The target was the L,D-transpeptidase catalytic domain protein from Mycobacteriales.

Target sequence: MHGLTTGFETGDVVRAVASISAHTFTVSINDEVVRTMPASMGKPSRPTPIGSFTALSKERTVTFDSRTIGIPLSSPEGYLIQGQYAVRVTWSGVYVHSAPWSVDSQGYANVSHGCINLSPDNAAWYFDTVHIGDPIIVQA

Starting minibinder sequence: QDIDKLGIKNPRLRRRAQRQLRLYYRILPPAGRRLLRERARRAVRTEPSDEARFDAFRRVAGEFDPV

Modelled complex:
Amino acid sequence: MHGLTTGFETGDVVRAVASISAHTFTVSINDEVVRTMPASMGKPSRPTPIGSFTALSKERTVTFDSRTIGIPLSSPEGYLIQGQYAVRVTWSGVYVHSAPWSVDSQGYANVSHGCINLSPDNAAWYFDTVHIGDPIIVQA
Amino acid sequence: QDIDKLGIKNPRLRRRAQRQLRLYYRILPPAGRRLLRERARRAVRTEPSDEARFDAFRRVAGEFDPV
Repeated sequence: MHGLTTGFETGDVVRAVASISAHTFTVSINDEVVRTMPASMGKPSRPTPIGSFTALSKERTVTFDSRTIGIPLSSPEGYLIQGQYAVRVTWSGVYVHSAPWSVDSQGYANVSHGCINLSPDNAAWYFDTVHIGDPIIVQA
Repeated sequence: QDIDKLGIKNPRLRRRAQRQLRLYYRILPPAGRRLLRERARRAVRTEPSDEARFDAFRRVAGEFDPV
């Protein structure tokens, strides 16, 4: 045996770059781009934060409940939905997740409340590929 | 049906709009569904082509994206 292995069994480094202006989520494995995905990020009034992040948690299903931020379900802005294939980016609640409702905006417009929205297939692929601690870079 | 009221004739665009409307209905409360339907119908009514109607629908639907 010749080395220390870390991360995804073999030490693979999975790095994601979210480009807000390009509406893309690009994944590299060991510095080689393996997938570029259409994405929809936060609308201008609720932008996805720019910065260097890591995958903080992975949740096959997560509940997005507007009441946790003080918005009642009766409000036109209220929501109570299940997010699928969710990878947490911030402890304040930004995730990469499956968003089948926005596939026609992915690659074209930023319409979310801050999360990084991917198609179901792309979200599942990233969820199965990323390890907790892998870098997620969000840029303009 | 709500889709028929969008006036999109191109079958490919119509299917895309129908899928998106159904998916938004699954995540919106009843008041949100009614508002989306009303605004989408209003926004597409003056548009001259199927592509323009689809684009108007997509823009309106995106206003309702929760997360």

All structures and binding effects described here were predicted by computation, and none was measured.

The first candidate made the replacement P29N in a binder loop, where proline had only grazed the target's L73 and G78. The modelled interaction got stronger. N29 hydrogen bonded to the target backbone at L73 and S75, probably helping because its amide could donate bonds that proline could not. This candidate became the template, the best design so far and the basis for further replacements.

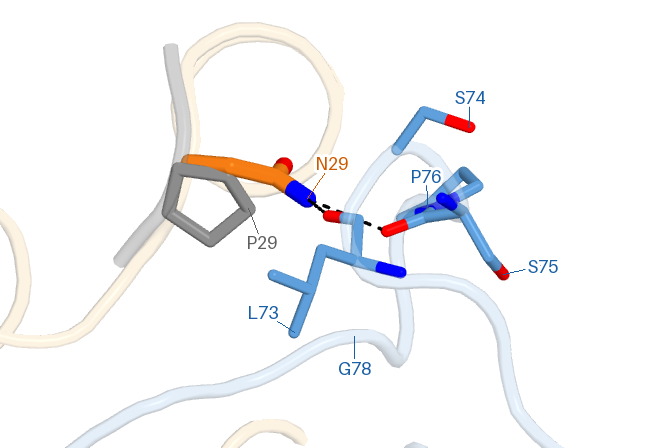
P29N beside target residues L73 to P76 and G78, with the old side chain in gray, the new one in orange and the target in blue. Each close-up shows one of several predicted models, with close polar atoms joined by dashes; the text counts only contacts that most of the models share.

Next came R19K, Y24F and I27F in binder helix 2. R19 had formed a salt bridge with target D104, Y24 and I27 had rested against target W101, and I27 had also met target I81. Predicted binding weakened, and the template stayed. Both phenylalanines kept the packing partners, and binder Q20 gained a hydrogen bond to the W101 backbone, but K19 made no lasting contact. The shorter lysine may have reached D104 less easily, although its effect was not isolated.

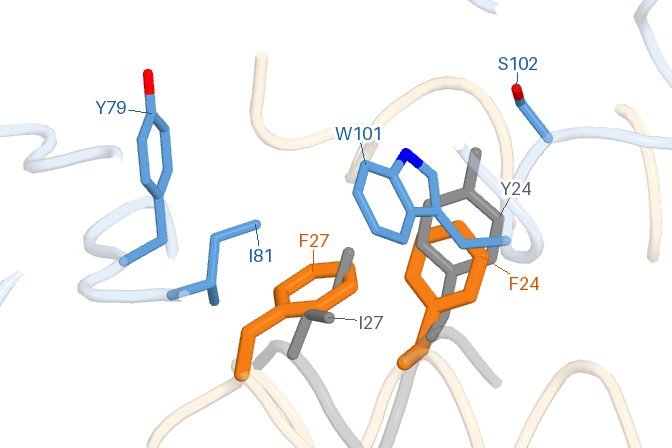
I27F and Y24F with target Y79, I81, W101 and S102.

G32A changed a helix 3 glycine that lay lightly against target P76. This strengthened the modelled interaction and was kept. Alanine hardly touched P76 either, but binder N29 gained a hydrogen bond to the backbone of target G78, and packing against target I81 passed from binder P66 to V67. Since alanine favors helices more than glycine does, it may have steadied this region.

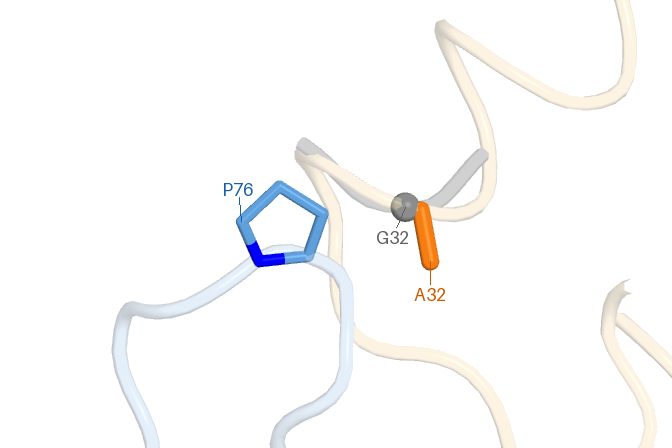
G32A next to target P76.

In helix 4, E63Y replaced a glutamate whose backbone hydrogen bonded to target K43. The computed interaction came out weaker, so E63 remained. The backbone bond survived, and binder Y24 and R58 gained hydrogen bonds to the target backbone at W101 and D104, respectively. These contacts did not explain the decline, though losing a negative charge near K43 might have contributed.

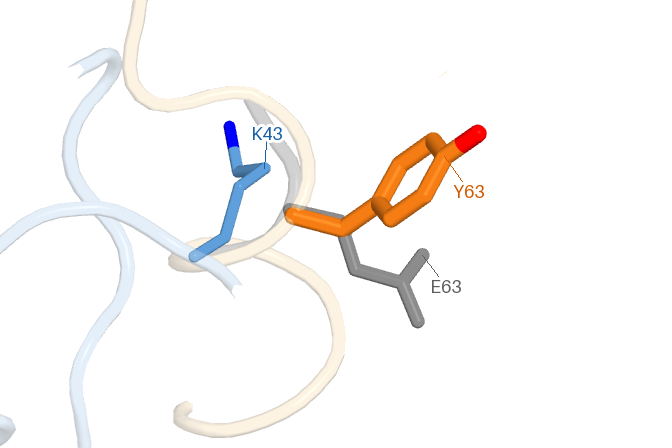
E63Y next to target K43.

Another candidate paired G62D in helix 4 with P66Y in the binder's tail. G62 had brushed target K43 and V111, while P66 had packed against target Y79. The modelled interaction became far weaker, and the pair was dropped. The binder could no longer be placed reliably on the target. Crowding at position 62 or loss of the proline's rigidity could have been responsible.

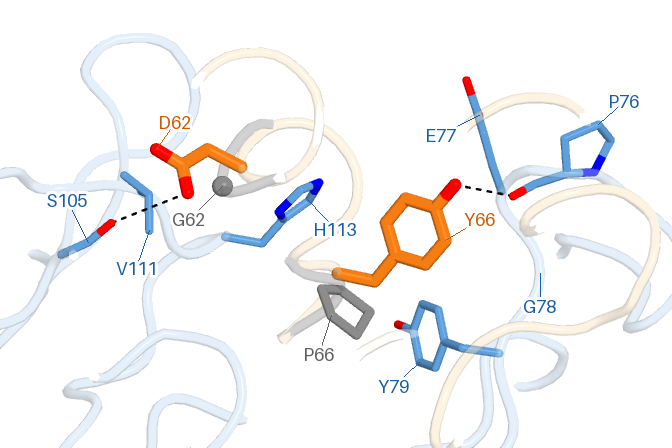
P66Y and G62D with target residues including Y79, S105, V111 and H113.

L23N and R58Y were tried together. In helix 2, L23 had lain against target P100 and W101; in helix 4, R58 had leaned on target D104 and hydrogen bonded to S105. The result was a weaker predicted interaction and an unchanged template. Y58 packed and hydrogen bonded with both D104 and S105, but N23 lost P100. Elsewhere, the D104 salt bridge passed from binder R16 to R19, and binder E63 lost its bond to target K43. The new contacts apparently did not repay the losses.

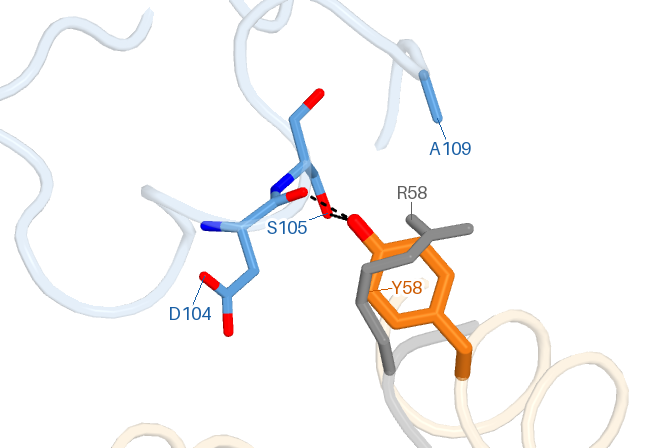
R58Y with target D104, S105 and A109.

With E63W, tryptophan took the binder position whose backbone bonded to target K43. The modelled interaction weakened, and glutamate was retained. The K43 bond persisted, and binder R58 gained a hydrogen bond to the backbone of target D104. Like tyrosine, the large ring found no packing partner, so it probably offered nothing in exchange for the lost charge.

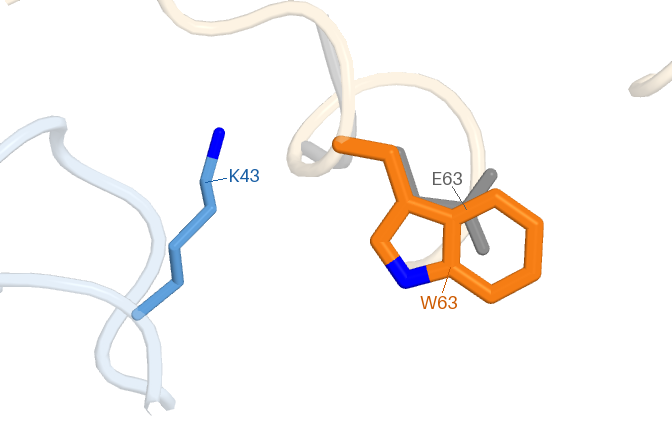
E63W beside target K43.

The following candidate combined R16H in helix 2 with D65M and V67D in the tail. R16 had formed a salt bridge with target D104. D65 had hydrogen bonded to target W101 and N117, and V67 had nestled against target F64, Y79 and I81. Computed binding was much weaker, and none of these was kept. H16 still hydrogen bonded to D104, but without the salt bridge. M65 lost the side-chain hydrogen bonds, and D67 traded hydrophobic packing for bonds to target H97 and the H113 to C115 backbone. Binder L23 and Y24 also came away from W101, suggesting a disturbance that spread beyond the replaced residues.

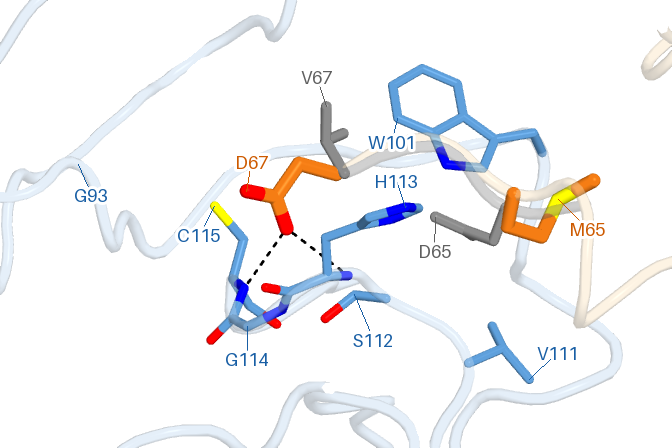
V67D and D65M with target G93, W101 and V111 to C115.

L23E and A31L altered a binder leucine packed against target P100 and W101 and a helix 3 alanine resting on target P76. The modelled interaction grew stronger, and both entered the template. Each new residue kept the same partners. Leucine may have covered P76 more fully, while glutamate, longer than the asparagine tried earlier, could still lay its methylene groups against P100 and W101. Neither could be credited alone.

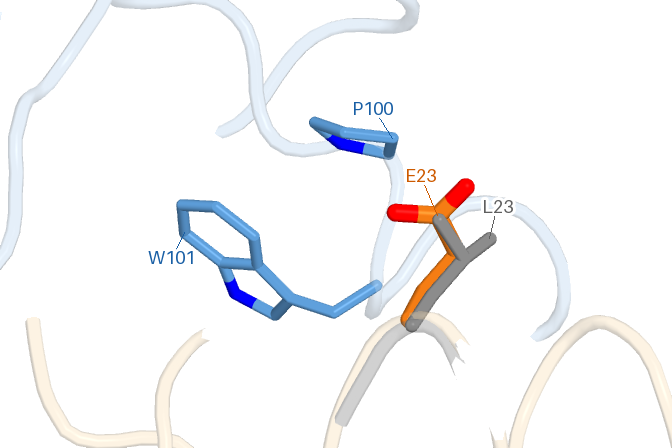
L23E with target P100 and W101.

Y24L, I27L and V67Q then changed residues on the binder's hydrophobic face. Y24 had contacted target W101, I27 had met I81 and W101, and V67 had met F64, Y79 and I81. The predicted interaction weakened sharply, leaving the template as it was. No dependable bound arrangement emerged. Reshaping the cover over W101 while putting a polar amide into a hydrophobic patch was a plausible cause.

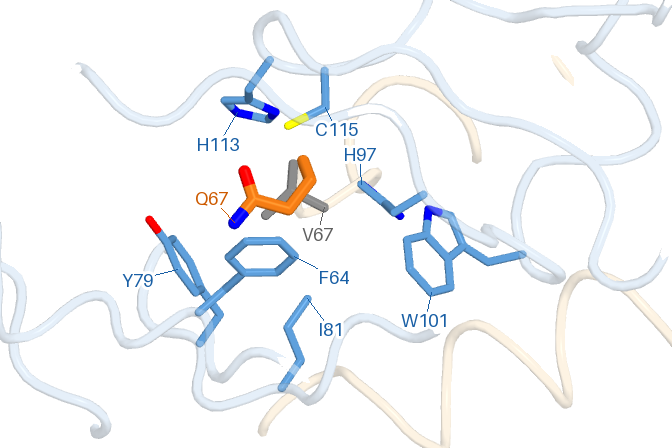
V67Q among target residues including F64, Y79, I81 and W101.

Q20A shortened a helix 2 glutamine that only skimmed target W101 and D104. A stronger modelled interaction followed, and this became the template. A20 remained a marginal contact, while binder R58 gained a hydrogen bond to target S105 and binder D65 lost its bond to target N117. That exchange gave no clear explanation; perhaps alanine stabilized the helix or left its neighbors more room.

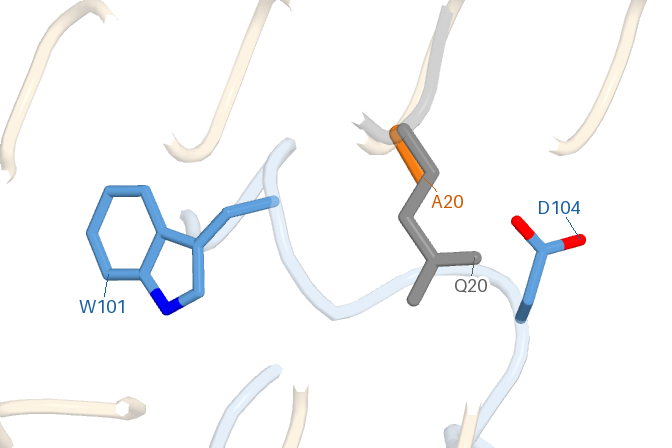
Q20A near target W101 and D104.

E63D kept the charge but shortened the binder residue whose backbone bonded to target K43. The computed interaction was essentially unchanged, and the template kept E63. D63 made only glancing contact with K43. Since the aromatic replacements had kept the backbone bond yet fared worse, negative charge seemed more important here than that bond.

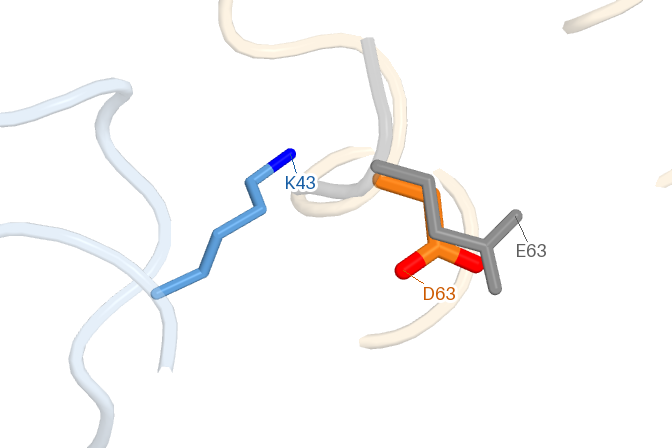
E63D near target K43.

Q18R, L35R and D55E fell in binder helices 2, 3 and 4. Of the old residues, only L35 had touched the target consistently, at P76. The modelled interaction strengthened, and all three were carried forward. R35 still packed against P76 and added a salt bridge to target E77, whereas R18 and E55 found no regular partner. Binder D65 regained its bond to target N117, and binder N29 lost its bond to target L73. The salt bridge was the likeliest contributor, though L35R was never tested alone.

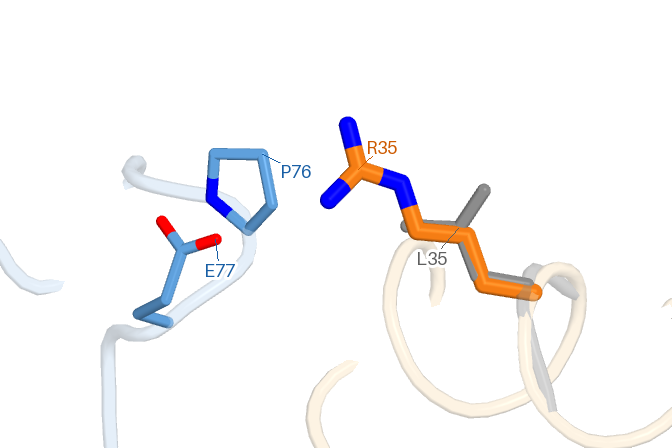
L35R with target P76 and E77.

A further candidate carried R16Y, L31V and E63N. The old residues had supplied, in turn, a salt bridge to target D104, packing against target P76 and a backbone bond to target K43. Predicted binding became far weaker, and the candidate was set aside. Its position on the target was too uncertain to assign contacts. Removing charges that complemented D104 and K43 may have combined with poorer coverage of P76.

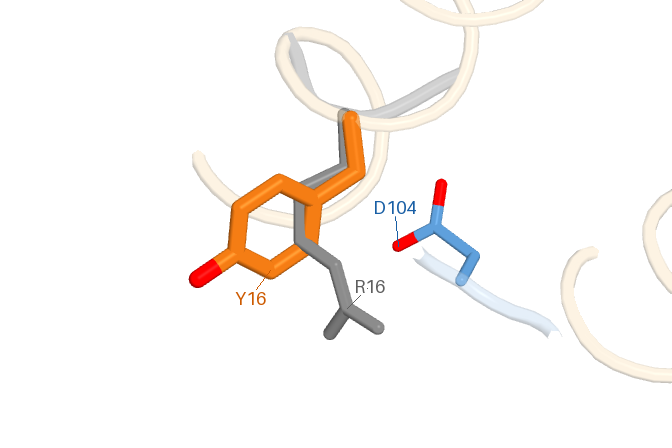
R16Y near target D104, with the variant laid onto the earlier design's pose.

L31M exchanged the binder leucine lying on target P76 for methionine. The modelled interaction held about level, so leucine stayed. M31 packed against the same proline, although binder R19 lost its salt bridge to target D104. Either sizeable hydrophobic side chain appeared to suit this spot.

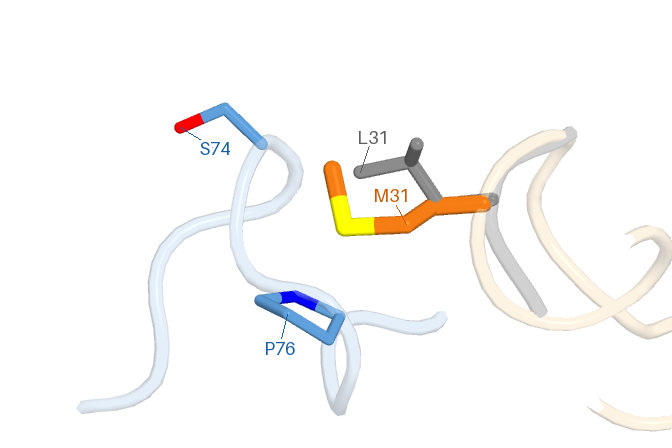
L31M with target S74 and P76.

G62L put a bulky side chain on the helix 4 glycine that had just reached target K43 and V111. The modelled interaction was much weaker, and the replacement was discarded. No trustworthy placement of the binder was found. Together with the earlier candidate containing G62D, this suggested that the helix passed too close to the target to fit a larger residue there.

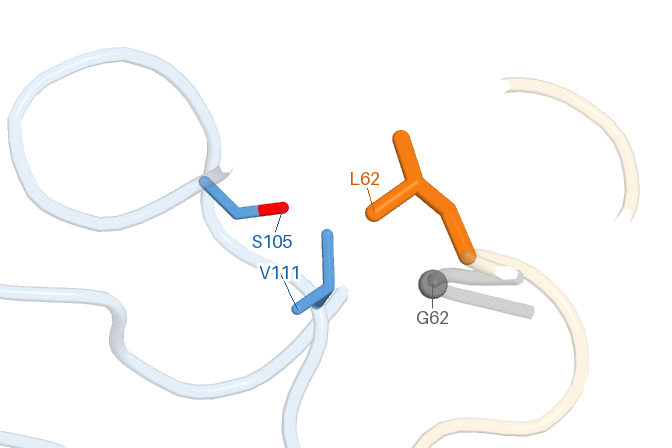
G62L with target S105 and V111.

The best design overall was therefore the template carrying Q18R, Q20A, L23E, P29N, A31L, G32A, L35R and D55E. Its modelled interaction was far stronger than that of the starting design, and its interface was predicted with confidence.

Final minibinder sequence: QDIDKLGIKNPRLRRRARRALREYYRILNPLARRRLRERARRAVRTEPSDEARFEAFRRVAGEFDPV

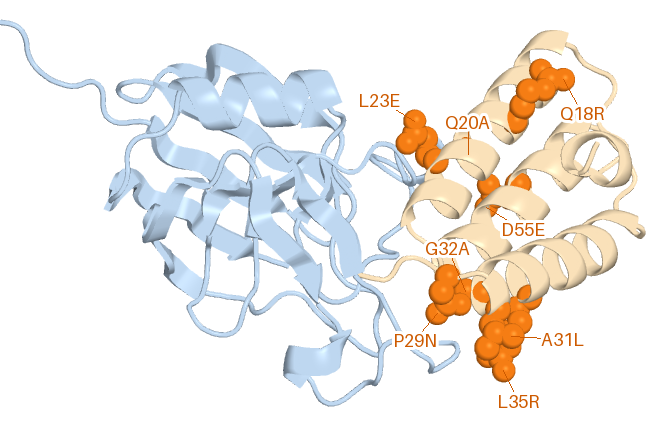
The whole final complex, with the target in pale blue, the binder in pale orange and side chains that differ from the start as orange spheres.

The predictions favored a binder that covered the target's hydrophobic surface. Binder Y24 and I27 lay on target W101, joined by a side chain at position 23 long enough to reach target P100 too. In the tail, P66 and V67 together covered target F64, Y79 and I81, while D65 hydrogen bonded to target W101 and N117 and the backbone paired with target H113 and C115. Around target D104, the favored arrangement had binder arginines at 16 and 19 for salt bridges, with F54 and R58 packed alongside.

Along the target loop from S75 to E77 and G78, the predictions preferred a hydrogen bond donor at binder position 29, leucine or methionine at 31 and arginine at 35. They also favored alanine at binder positions 20 and 32, glycine at 62 and an acidic residue at 63. They disfavored bulk at 62 and aromatic rings at 63. Giving up R16 or making V67 polar also looked best avoided, although that evidence came only from candidates with several replacements.